# Fitting an antibody around an arabinanase arginine

One arginine, on a loop of the target, met side chains from both halves of the starting antibody Fv. The target was an extracellular endo-alpha-(1->5)-L-arabinanase C-terminal domain-containing protein from unclassified Gemmatimonadota, possibly a single domain of it. All structures were model-generated, and effects on binding were predicted from them rather than measured.

Target sequence: MRPLLLSTIVLATAYAGAASAQNIKRSDLAGTWEVKTDSGVASVIRVSANGKRWTLAFAGRKPIALRVVASGGDSIVLQAGRFPSVLRPGQTVTRLREVGHFTGDAVTGTYEAHYAKGGVLNGTFSGTRKTK

Starting antibody: VH: DVQLQESGPSLVKPSQTLSLTCSVTGDTKTINDWSWIRKFPGNRLEYMGYVFDPDYSEYNPSLKSRISITRDTSKNQYYLDLNSVTTEDTATYYCANGDLEYWGQGTLVTVSA VL: DIVLTQSPATLSVTPGNSVSLSCRASQSVGDDLHWYQQKSHESPRLLIKAASTRASGIPSRFSGSGSGTDFTLSINSVETEDFGMYFCQQDSTTFPTFGGGTKLEIK

Folding the sequences together gives this model.
């Protein structure tokens, strides 16, 4: 049975973790992450030293807030508010929800982009942390 | 080991802009956000806002229309600008890092006619 | 907006006695609650981070406990240098808030 809790609650690590597995310590994620989606959209995620402040910046755009909604196990649930869509010019994403799974300097995850005109675009992303 | 120091005027007239500089020395390799905090007479602390690298800032909603926090990475300096001050802005102003572990010594700013 | 309520506002103690200071959050902050000491004419000094971890160089007579909404700073055998203001602070969100403080004074 696959754990389903990444989208709704803090993920327990028991299914995948060894006895030493613990909840992600957000301060361990500090730095700059280069991320790319399954459709090739590049972005940069920056994480503050204590892991409390996150931003998302698409190429050529100003950073926007990326809020930590939940965390647990190897997973962080992130949300951004309204911004102009990269993939659908002229349209507005009203909410972006991401679930990232972090291991060392690597991240993989899924996203949901909700549009002002309706509809939801789902996809995947992956990335690596760069030296500060 | 990080040291922060506030500088700027100690007296500002009502309606003017209060401008302060935070100068940072030491090893900042693991620090990427910087804060301003003030303490009013009567010992109430207020978090004013922060700047996060690159040029992302978030401000206390009570100050949002009046405040700007910016940086000059080449000088290791961070700036507070507070517009349209009143006597209620009289306080000791501190700069600090994002997790509030390292603080400057504080600078008292009096707003008086 | 997370409000931190500290009690008592003032606490008078004879040196050598032990005291506890309370901080209550208006909503859960998990373990993201920190304690500061501020003496006259000094900057705040971090005492306890993440509810219970002493900051570097802090004497063992200081300890913190609690999680969620109710937190306690304990000072075992108060020394004369301990008098001053004590603040709690939360950073469970991107925007920290502070408690109103407790003044620890000599009885």
């Amino acid at each position: 049975m696959r754990p389903l809790l990444l989208s709704t609650i803090v993920l327990a690590t028991a299914y995948a973790g060894a006895a030493s597995a613990q909840n992600i310590k957000r301060s361990d994620l500090a730095g700059t992450w280069e991320v790319k989606t399954d459709s090739g959209v590049a972005s940069v995620i920056r994480v503050s030293a204590n892991g409390k402040r996150w931003t998302l910046a698409f190429a050529g755009r100003k950073p926007i807030a990326l809020r930590v909604v939940a965390s647990g196990g190897d997973s962080i649930v992130l949300q951004a508010g309204r911004f102009p869509s990269v993939l659908r010019p002229g349209q507005t994403v009203t909410r972006l929800r991401e679930v990232g799974h972090f291991t060392g300097d690597a991240v993989t995850g899924t996203y949901e982009a909700h549009y002002a005109k309706g509809g939801v675009l789902n996809g995947t992303f992956s990335g690596t942390r760069k030296t500060k | 080991d990080v040291q922060l120091q506030e500088s700027g005027p100690s007296l500002v007239k009502p309606s003017q802009t209060l401008s302060l500089t935070c100068s940072v020395t030491g090893d900042t390799k693991t620090i990427n956000d910087w804060s301003w905090i003030r303490k009013f007479p009567g010992n109430r602390l207020e978090y004013m806002g922060y700047v996060f690298d690159p040029d992302y800032s978030e401000y206390n909603p009570s100050l949002k229309s009046r405040i700007s926090i910016t940086r000059d990475t080449s000088k290791n300096q961070y700036y507070l600008d507070l517009n349209s001050v009143t006597t209620e802005d009289t306080a000791t102003y501190y700069c600090a890092n994002g997790d509030l572990e390292y603080w400057g010594q504080g600078t008292l700013v009096t707003v008086s006619a | 907006d997370i409000v931190l309520t500290q009690s008592p506002a003032t606490l008078s103690v004879t040196p050598g006695n032990s005291v506890s200071l309370s901080c209550r959050a208006s909503q859960s902050v998990g373990d993201d609650l920190h304690w500061y000491q501020q003496k006259s004419h000094e900057s705040p000094r971090l005492l306890i981070k993440a509810a219970s971890t002493r900051a570097s160089g802090i004497p063992s007579r200081f300890s913190g406990s609690g999680s969620g909404t109710d937190f306690t700073l304990s000072i075992n055998s108060v020394e004369t240098e301990d008098f001053g203001m004590y603040f709690c602070q939360q950073d469970s969100t991107t925007f920290p808030t502070f408690g109103g403080g407790t003044k620890l004074e000599i009885k």

Numbering ran sequentially along each chain, without an antibody numbering scheme. The arginine, target R53, formed a salt bridge with heavy-chain D33, lay against heavy-chain Y50 and F52, and hydrogen-bonded to heavy-chain Y47 and the backbone of light-chain T94. At each step, a script made replacements in the best design so far, called the reference.

## Step 1: Heavy-chain Y50E and D53Y

In CDR-H2, Y50 rested against target R53, while D53 grazed target R46. The variant ranked far lower and could not be placed reliably. Glutamate offered the arginine an opposite charge, but losing the ring may have mattered more.

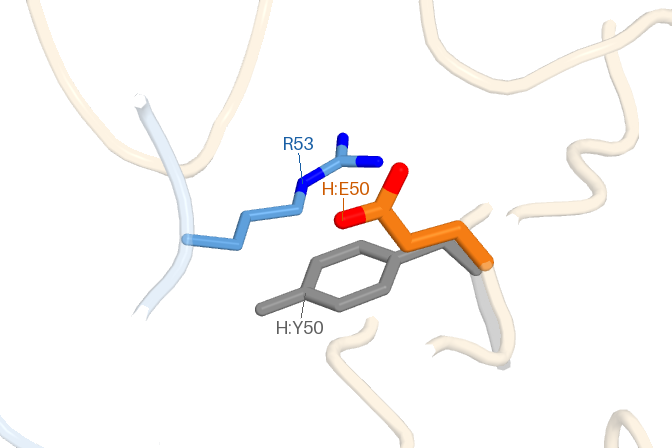
Heavy-chain Y50E laid onto the earlier pose, with the old side chain gray, the new one orange and target R53 blue. Here and below, any dashes link polar atoms that lie close in one sampled model; the text counts only contacts that most of the models share.

## Step 2: Heavy-chain F52Q and light-chain T94D

F52 in CDR-H2 covered target R46 to S48 and R53 to T55, and T94 in CDR-L3 touched R53. Together, the replacements were predicted to weaken binding greatly. No dependable pose emerged, perhaps because flexible, polar glutamine could not stand in for a broad ring.

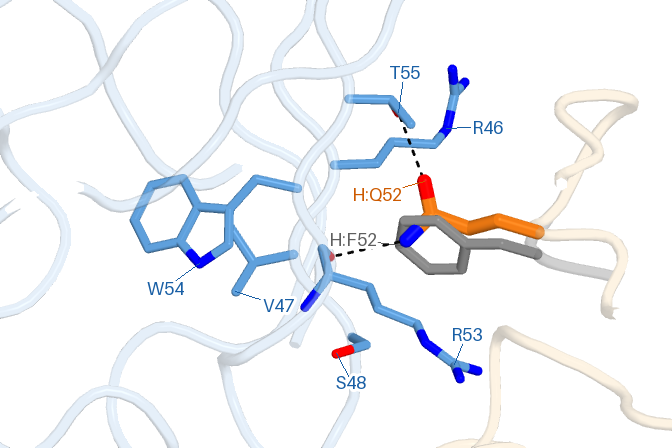
Heavy-chain F52Q beside target R46 to S48 and R53 to T55.

## Step 3: Heavy-chain S35T and Y50D

S35 in CDR-H1 only brushed target R53, which Y50 lay against. This pair ranked far worse, leaving the pose uncertain. Trading a ring for an acid was again a plausible cause, though S35T could have contributed.

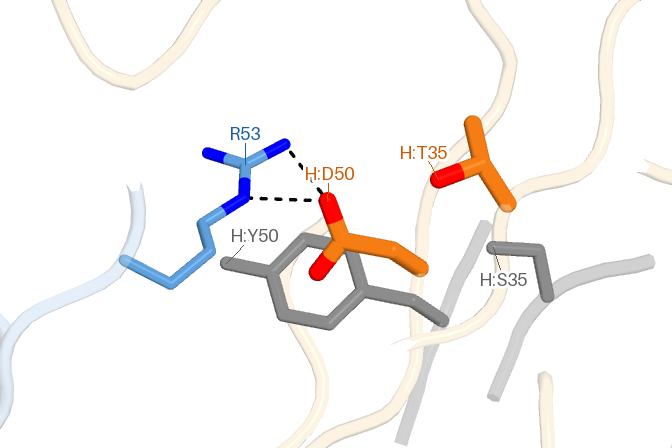
Heavy-chain Y50D and S35T near target R53.

## Step 4: Heavy-chain Y50W and light-chain T94W

Both original residues contacted target R53. The double tryptophan ranked lower. Heavy-chain W50 still met R53, but light-chain W94 lay against target A65 and R67 and lost the backbone hydrogen bond to R53, a possible source of the penalty.

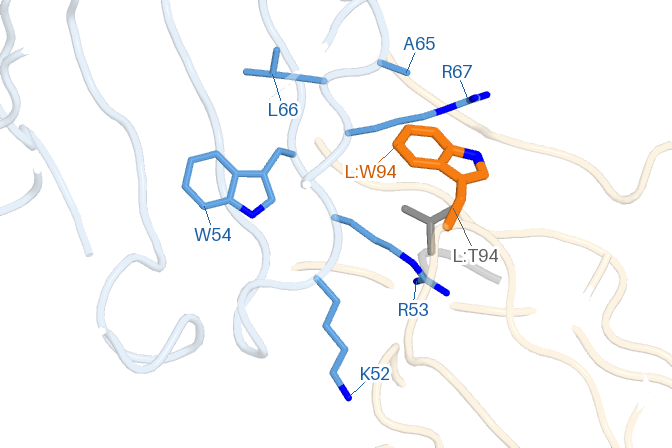
Light-chain T94W among target K52, R53, A65 and R67.

## Step 5: Heavy-chain K29R and Y56D

K29 in CDR-H1 scarcely reached target K132, whereas Y56 in CDR-H2 spread over target T55, P63 and A65. Predicted binding became much weaker. The complex had no trustworthy arrangement, and a short acid probably suited that largely nonpolar patch poorly.

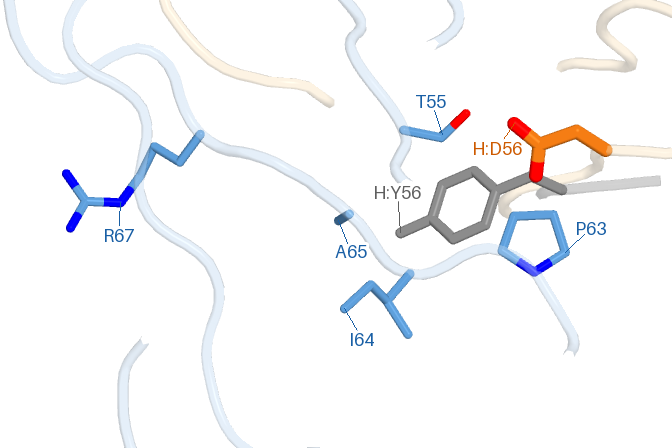
Heavy-chain Y56D facing target T55, P63 and A65.

## Step 6: Heavy-chain Y50L

The tyrosine beside target R53 was now replaced on its own. Leucine ranked far worse and gave no reliable pose. Hydrophobicity alone seemed insufficient, consistent with arginine's liking for a flat aromatic face.

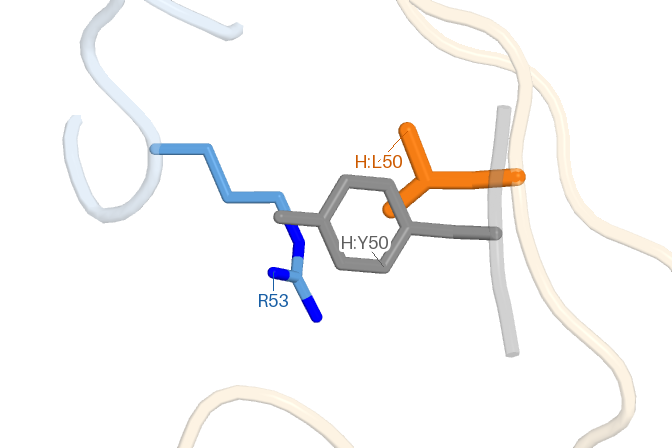
Heavy-chain Y50L next to target R53.

## Step 7: Heavy-chain Y56R and G98T

Y56 covered the patch around target P63, and G98 in CDR-H3 skimmed target R53. The result ranked far lower, with its placement unresolved. Either a charge on that patch or added bulk at the glycine could have been responsible.

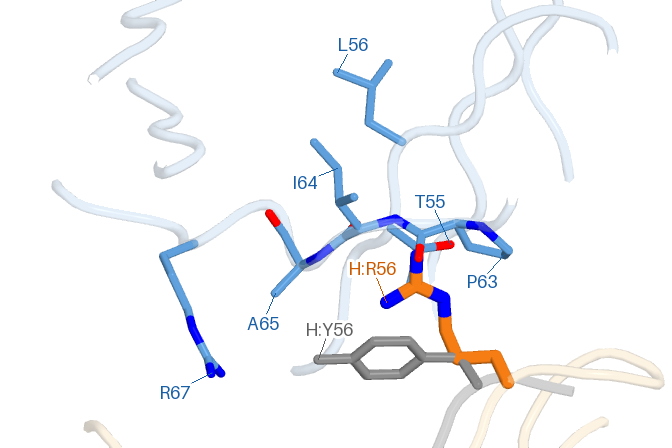
Heavy-chain Y56R laid onto the earlier pose near target T55, P63, A65 and R67.

## Step 8: Heavy-chain E58V

E58 in CDR-H2 had no consistent target contact. With valine, the antibody was predicted to bind far more weakly, and no convincing pose remained. Direct contacts did not explain this, although negative charge near target R67 may have helped.

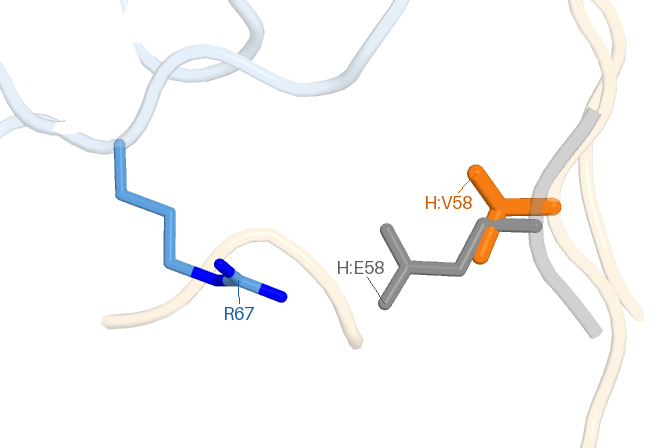
Heavy-chain E58V with target R67.

## Step 9: Light-chain F95L

F95 in CDR-L3 made no lasting contact with the target. The replacement ranked higher and entered the reference. Leucine made none either, so any benefit was presumably indirect, perhaps through loop shape.

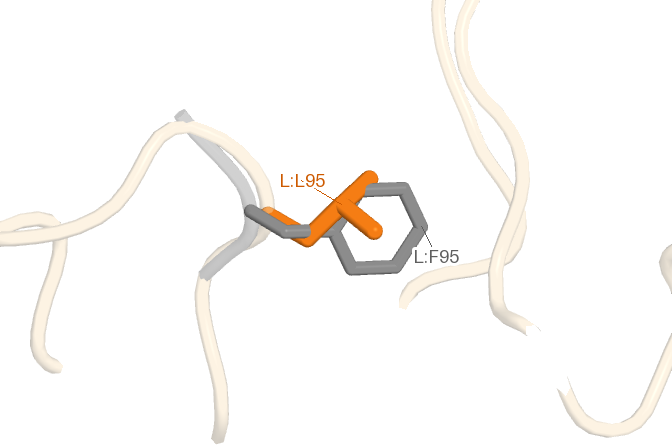
Light-chain F95L, with no target residue close enough to draw.

## Step 10: Heavy-chain N32D and light-chain D91N

N32 in CDR-H1 touched target S48 and hydrogen-bonded to the backbones of V47 and A49. D91 in CDR-L3 leaned on target K52. The pair was predicted to strengthen binding, and both were kept.

Heavy-chain D32 lay against S48 and A49, retaining only the A49 bond, while light-chain N91 still met K52. Heavy-chain Y56 gained a hydrogen bond to the target A65 backbone, and heavy-chain F52 lost contact with target V47 and W54. The interface apparently resettled, and neither replacement could take sole credit.

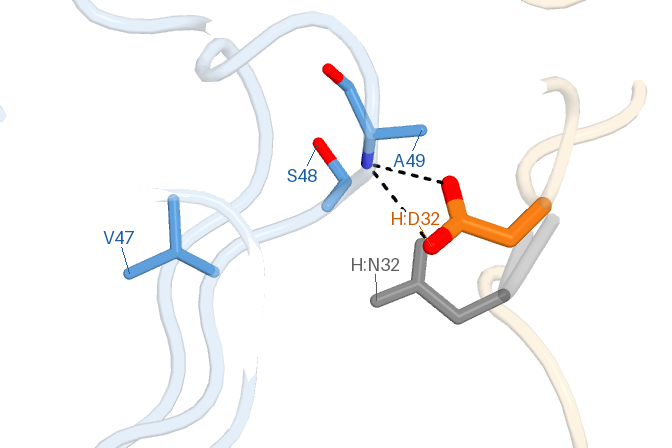
Heavy-chain N32D beside target V47, S48 and A49.

## Step 11: Heavy-chain T30D and F52I

T30 in CDR-H1 grazed target A49, while F52 pressed against target R46, S48, R53 and T55. This variant ranked far worse. It lacked a credible pose, possibly because branched isoleucine fitted badly where a flat ring had been.

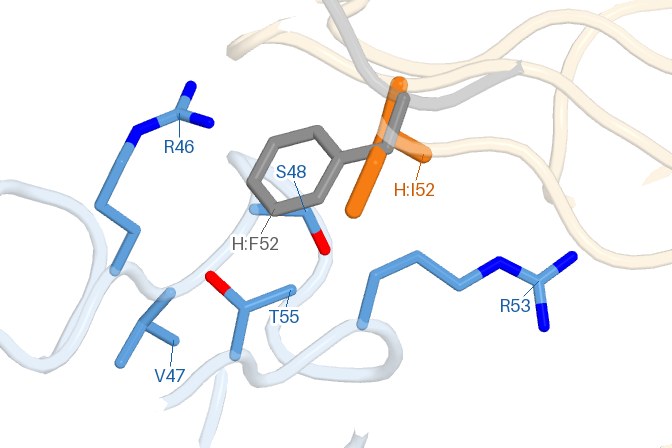
Heavy-chain F52I laid onto the earlier pose among target R46, S48, R53 and T55.

## Step 12: Heavy-chain T30S and light-chain T94Q

T30 lightly touched target A49. T94 bonded through its backbone to target R53, and by now also touched and hydrogen-bonded to target R67. Predicted to bind more tightly, the variant became the reference.

Heavy-chain S30 stayed peripheral, and light-chain Q94 kept the R53 bond and the packing against R67. Target K52 exchanged a salt bridge with light-chain D32 for hydrogen bonds to light-chain N91 and the T93 backbone, which may have supplied the gain.

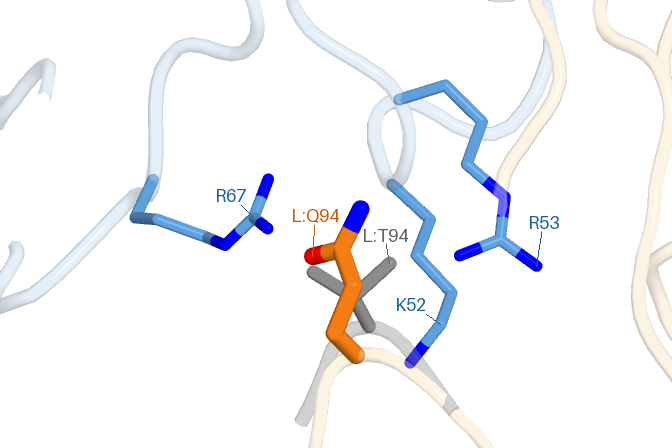
Light-chain T94Q with target K52, R53 and R67.

## Step 13: Heavy-chain D33N and F52Y

D33 in CDR-H1 paired with the charge of target R53, and F52 lay against the same arginine. The design ranked far lower. It adopted a different pose, with heavy-chain N33 bonding to the target G90 backbone and heavy-chain Y52 meeting target P84. The lost charge, the added hydroxyl or both may have disfavored the original site.

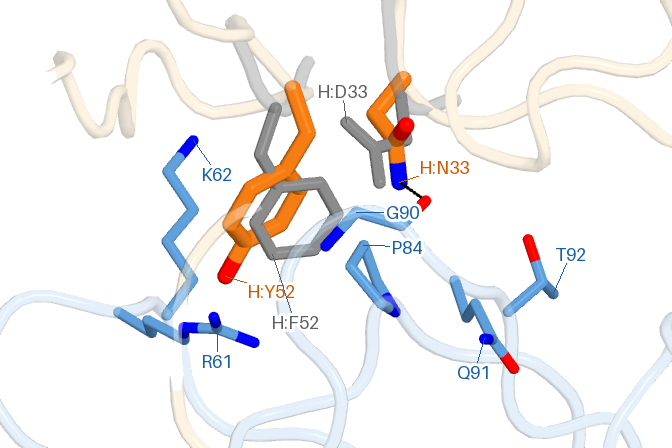
Heavy-chain F52Y and D33N near target P84 and G90, with the old binder laid onto the new pose.

## Step 14: Heavy-chain S30T and Y56F

S30 brushed target A49, while Y56 covered target T55 and P63 to A65 and bonded to the A65 backbone. The ranking hardly moved, so the reference stayed. Phenylalanine preserved the packing without the hydrogen bond, suggesting that the ring mattered more than its hydroxyl.

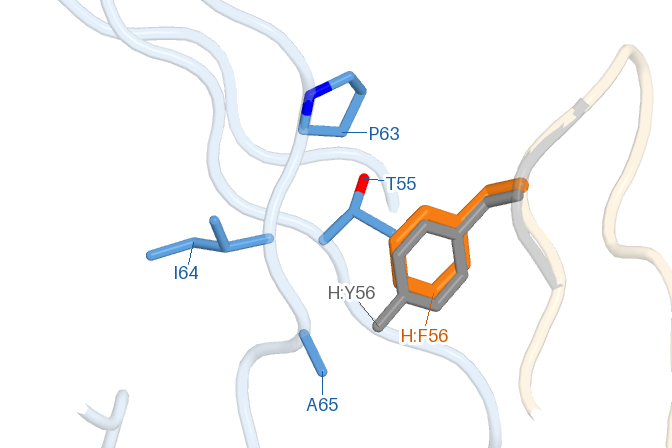
Heavy-chain Y56F over target T55, P63, I64 and A65.

## Step 15: Heavy-chain D53T

D53 hydrogen-bonded through its backbone to target R46. Threonine was predicted to weaken binding. That bond survived, but light-chain N91 lost target K52, which returned to light-chain D32. This shift, or the removal of negative charge near R46, may have been the cost.

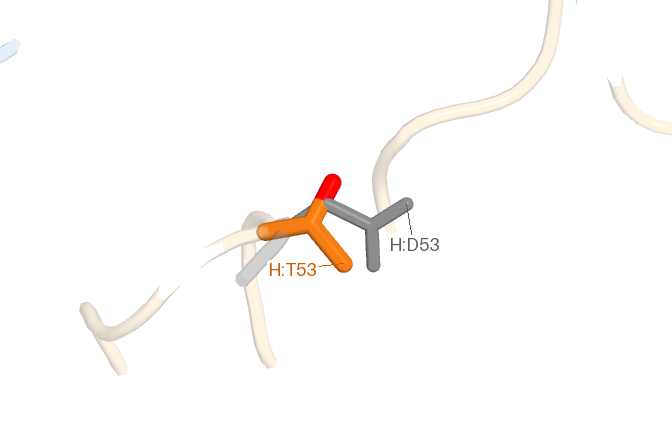
Heavy-chain D53T, with no target residue near enough to be shown.

## Step 16: Light-chain N91D and Q94E

N91 hydrogen-bonded to target K52, and Q94 contacted target R53 and R67. The acidic pair ranked worse. Salt bridges formed to both K52 and R67, but K52 lost its hydrogen bonds to light-chain N91 and T93. The new charges may not have repaid the cost of shedding water.

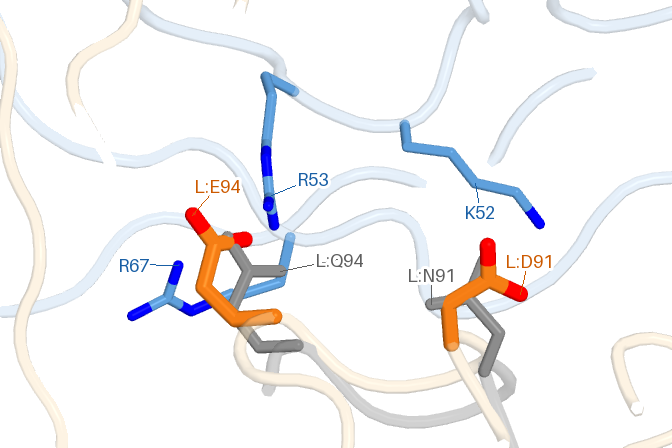
Light-chain Q94E and N91D beside target K52, R53 and R67.

## Step 17: Heavy-chain Y56F and light-chain Q94N

Y56 occupied the patch around target P63, while Q94 met target R53 and R67. The variant ranked about level with the reference and was not adopted. Both new residues kept the packing, and light-chain N94 retained the R53 bond. Heavy-chain E58 lost a salt bridge it had acquired with R67, so that bridge seemed dispensable here.

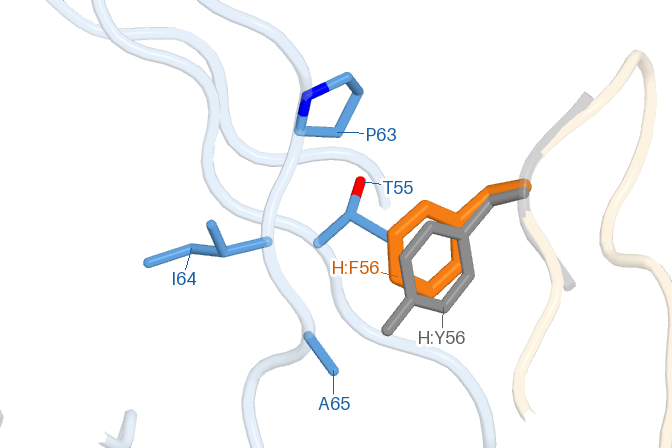
Heavy-chain Y56F alongside target T55 and P63 to A65.

## What this target wanted

The best design came from step 12 and ranked far higher than the start. It carried heavy-chain T30S and N32D with light-chain D91N, T94Q and F95L.

Final antibody: VH: DVQLQESGPSLVKPSQTLSLTCSVTGDTKSIDDWSWIRKFPGNRLEYMGYVFDPDYSEYNPSLKSRISITRDTSKNQYYLDLNSVTTEDTATYYCANGDLEYWGQGTLVTVSA VL: DIVLTQSPATLSVTPGNSVSLSCRASQSVGDDLHWYQQKSHESPRLLIKAASTRASGIPSRFSGSGSGTDFTLSINSVETEDFGMYFCQQNSTQLPTFGGGTKLEIK

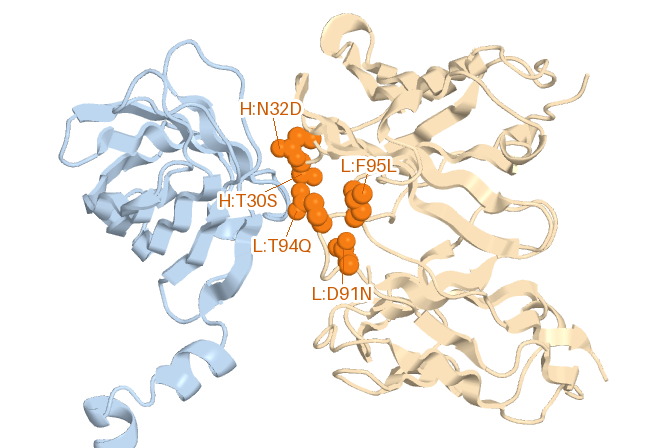
The final complex, with the target pale blue, the binder pale orange and side chains differing from the start as orange spheres.

The predictions favored surrounding target R53 with an acid at heavy-chain 33 and the rings of heavy-chain Y50 and F52, though F52 and D33 were never changed alone. The patch around target P63 suited tyrosine or phenylalanine at heavy-chain 56. Single replacements supported keeping heavy-chain D53 and E58 and choosing leucine at light-chain 95. Near target K52 and R67, neutral amides at light-chain 91 and 94 outranked a pair of acids.

The changes to avoid, on these predictions, were swapping those heavy-chain rings for charged or aliphatic side chains, and adding acids merely because a basic residue lay nearby. Aromatic packing and well-placed hydrogen bonds appeared to serve this site better than extra salt bridges.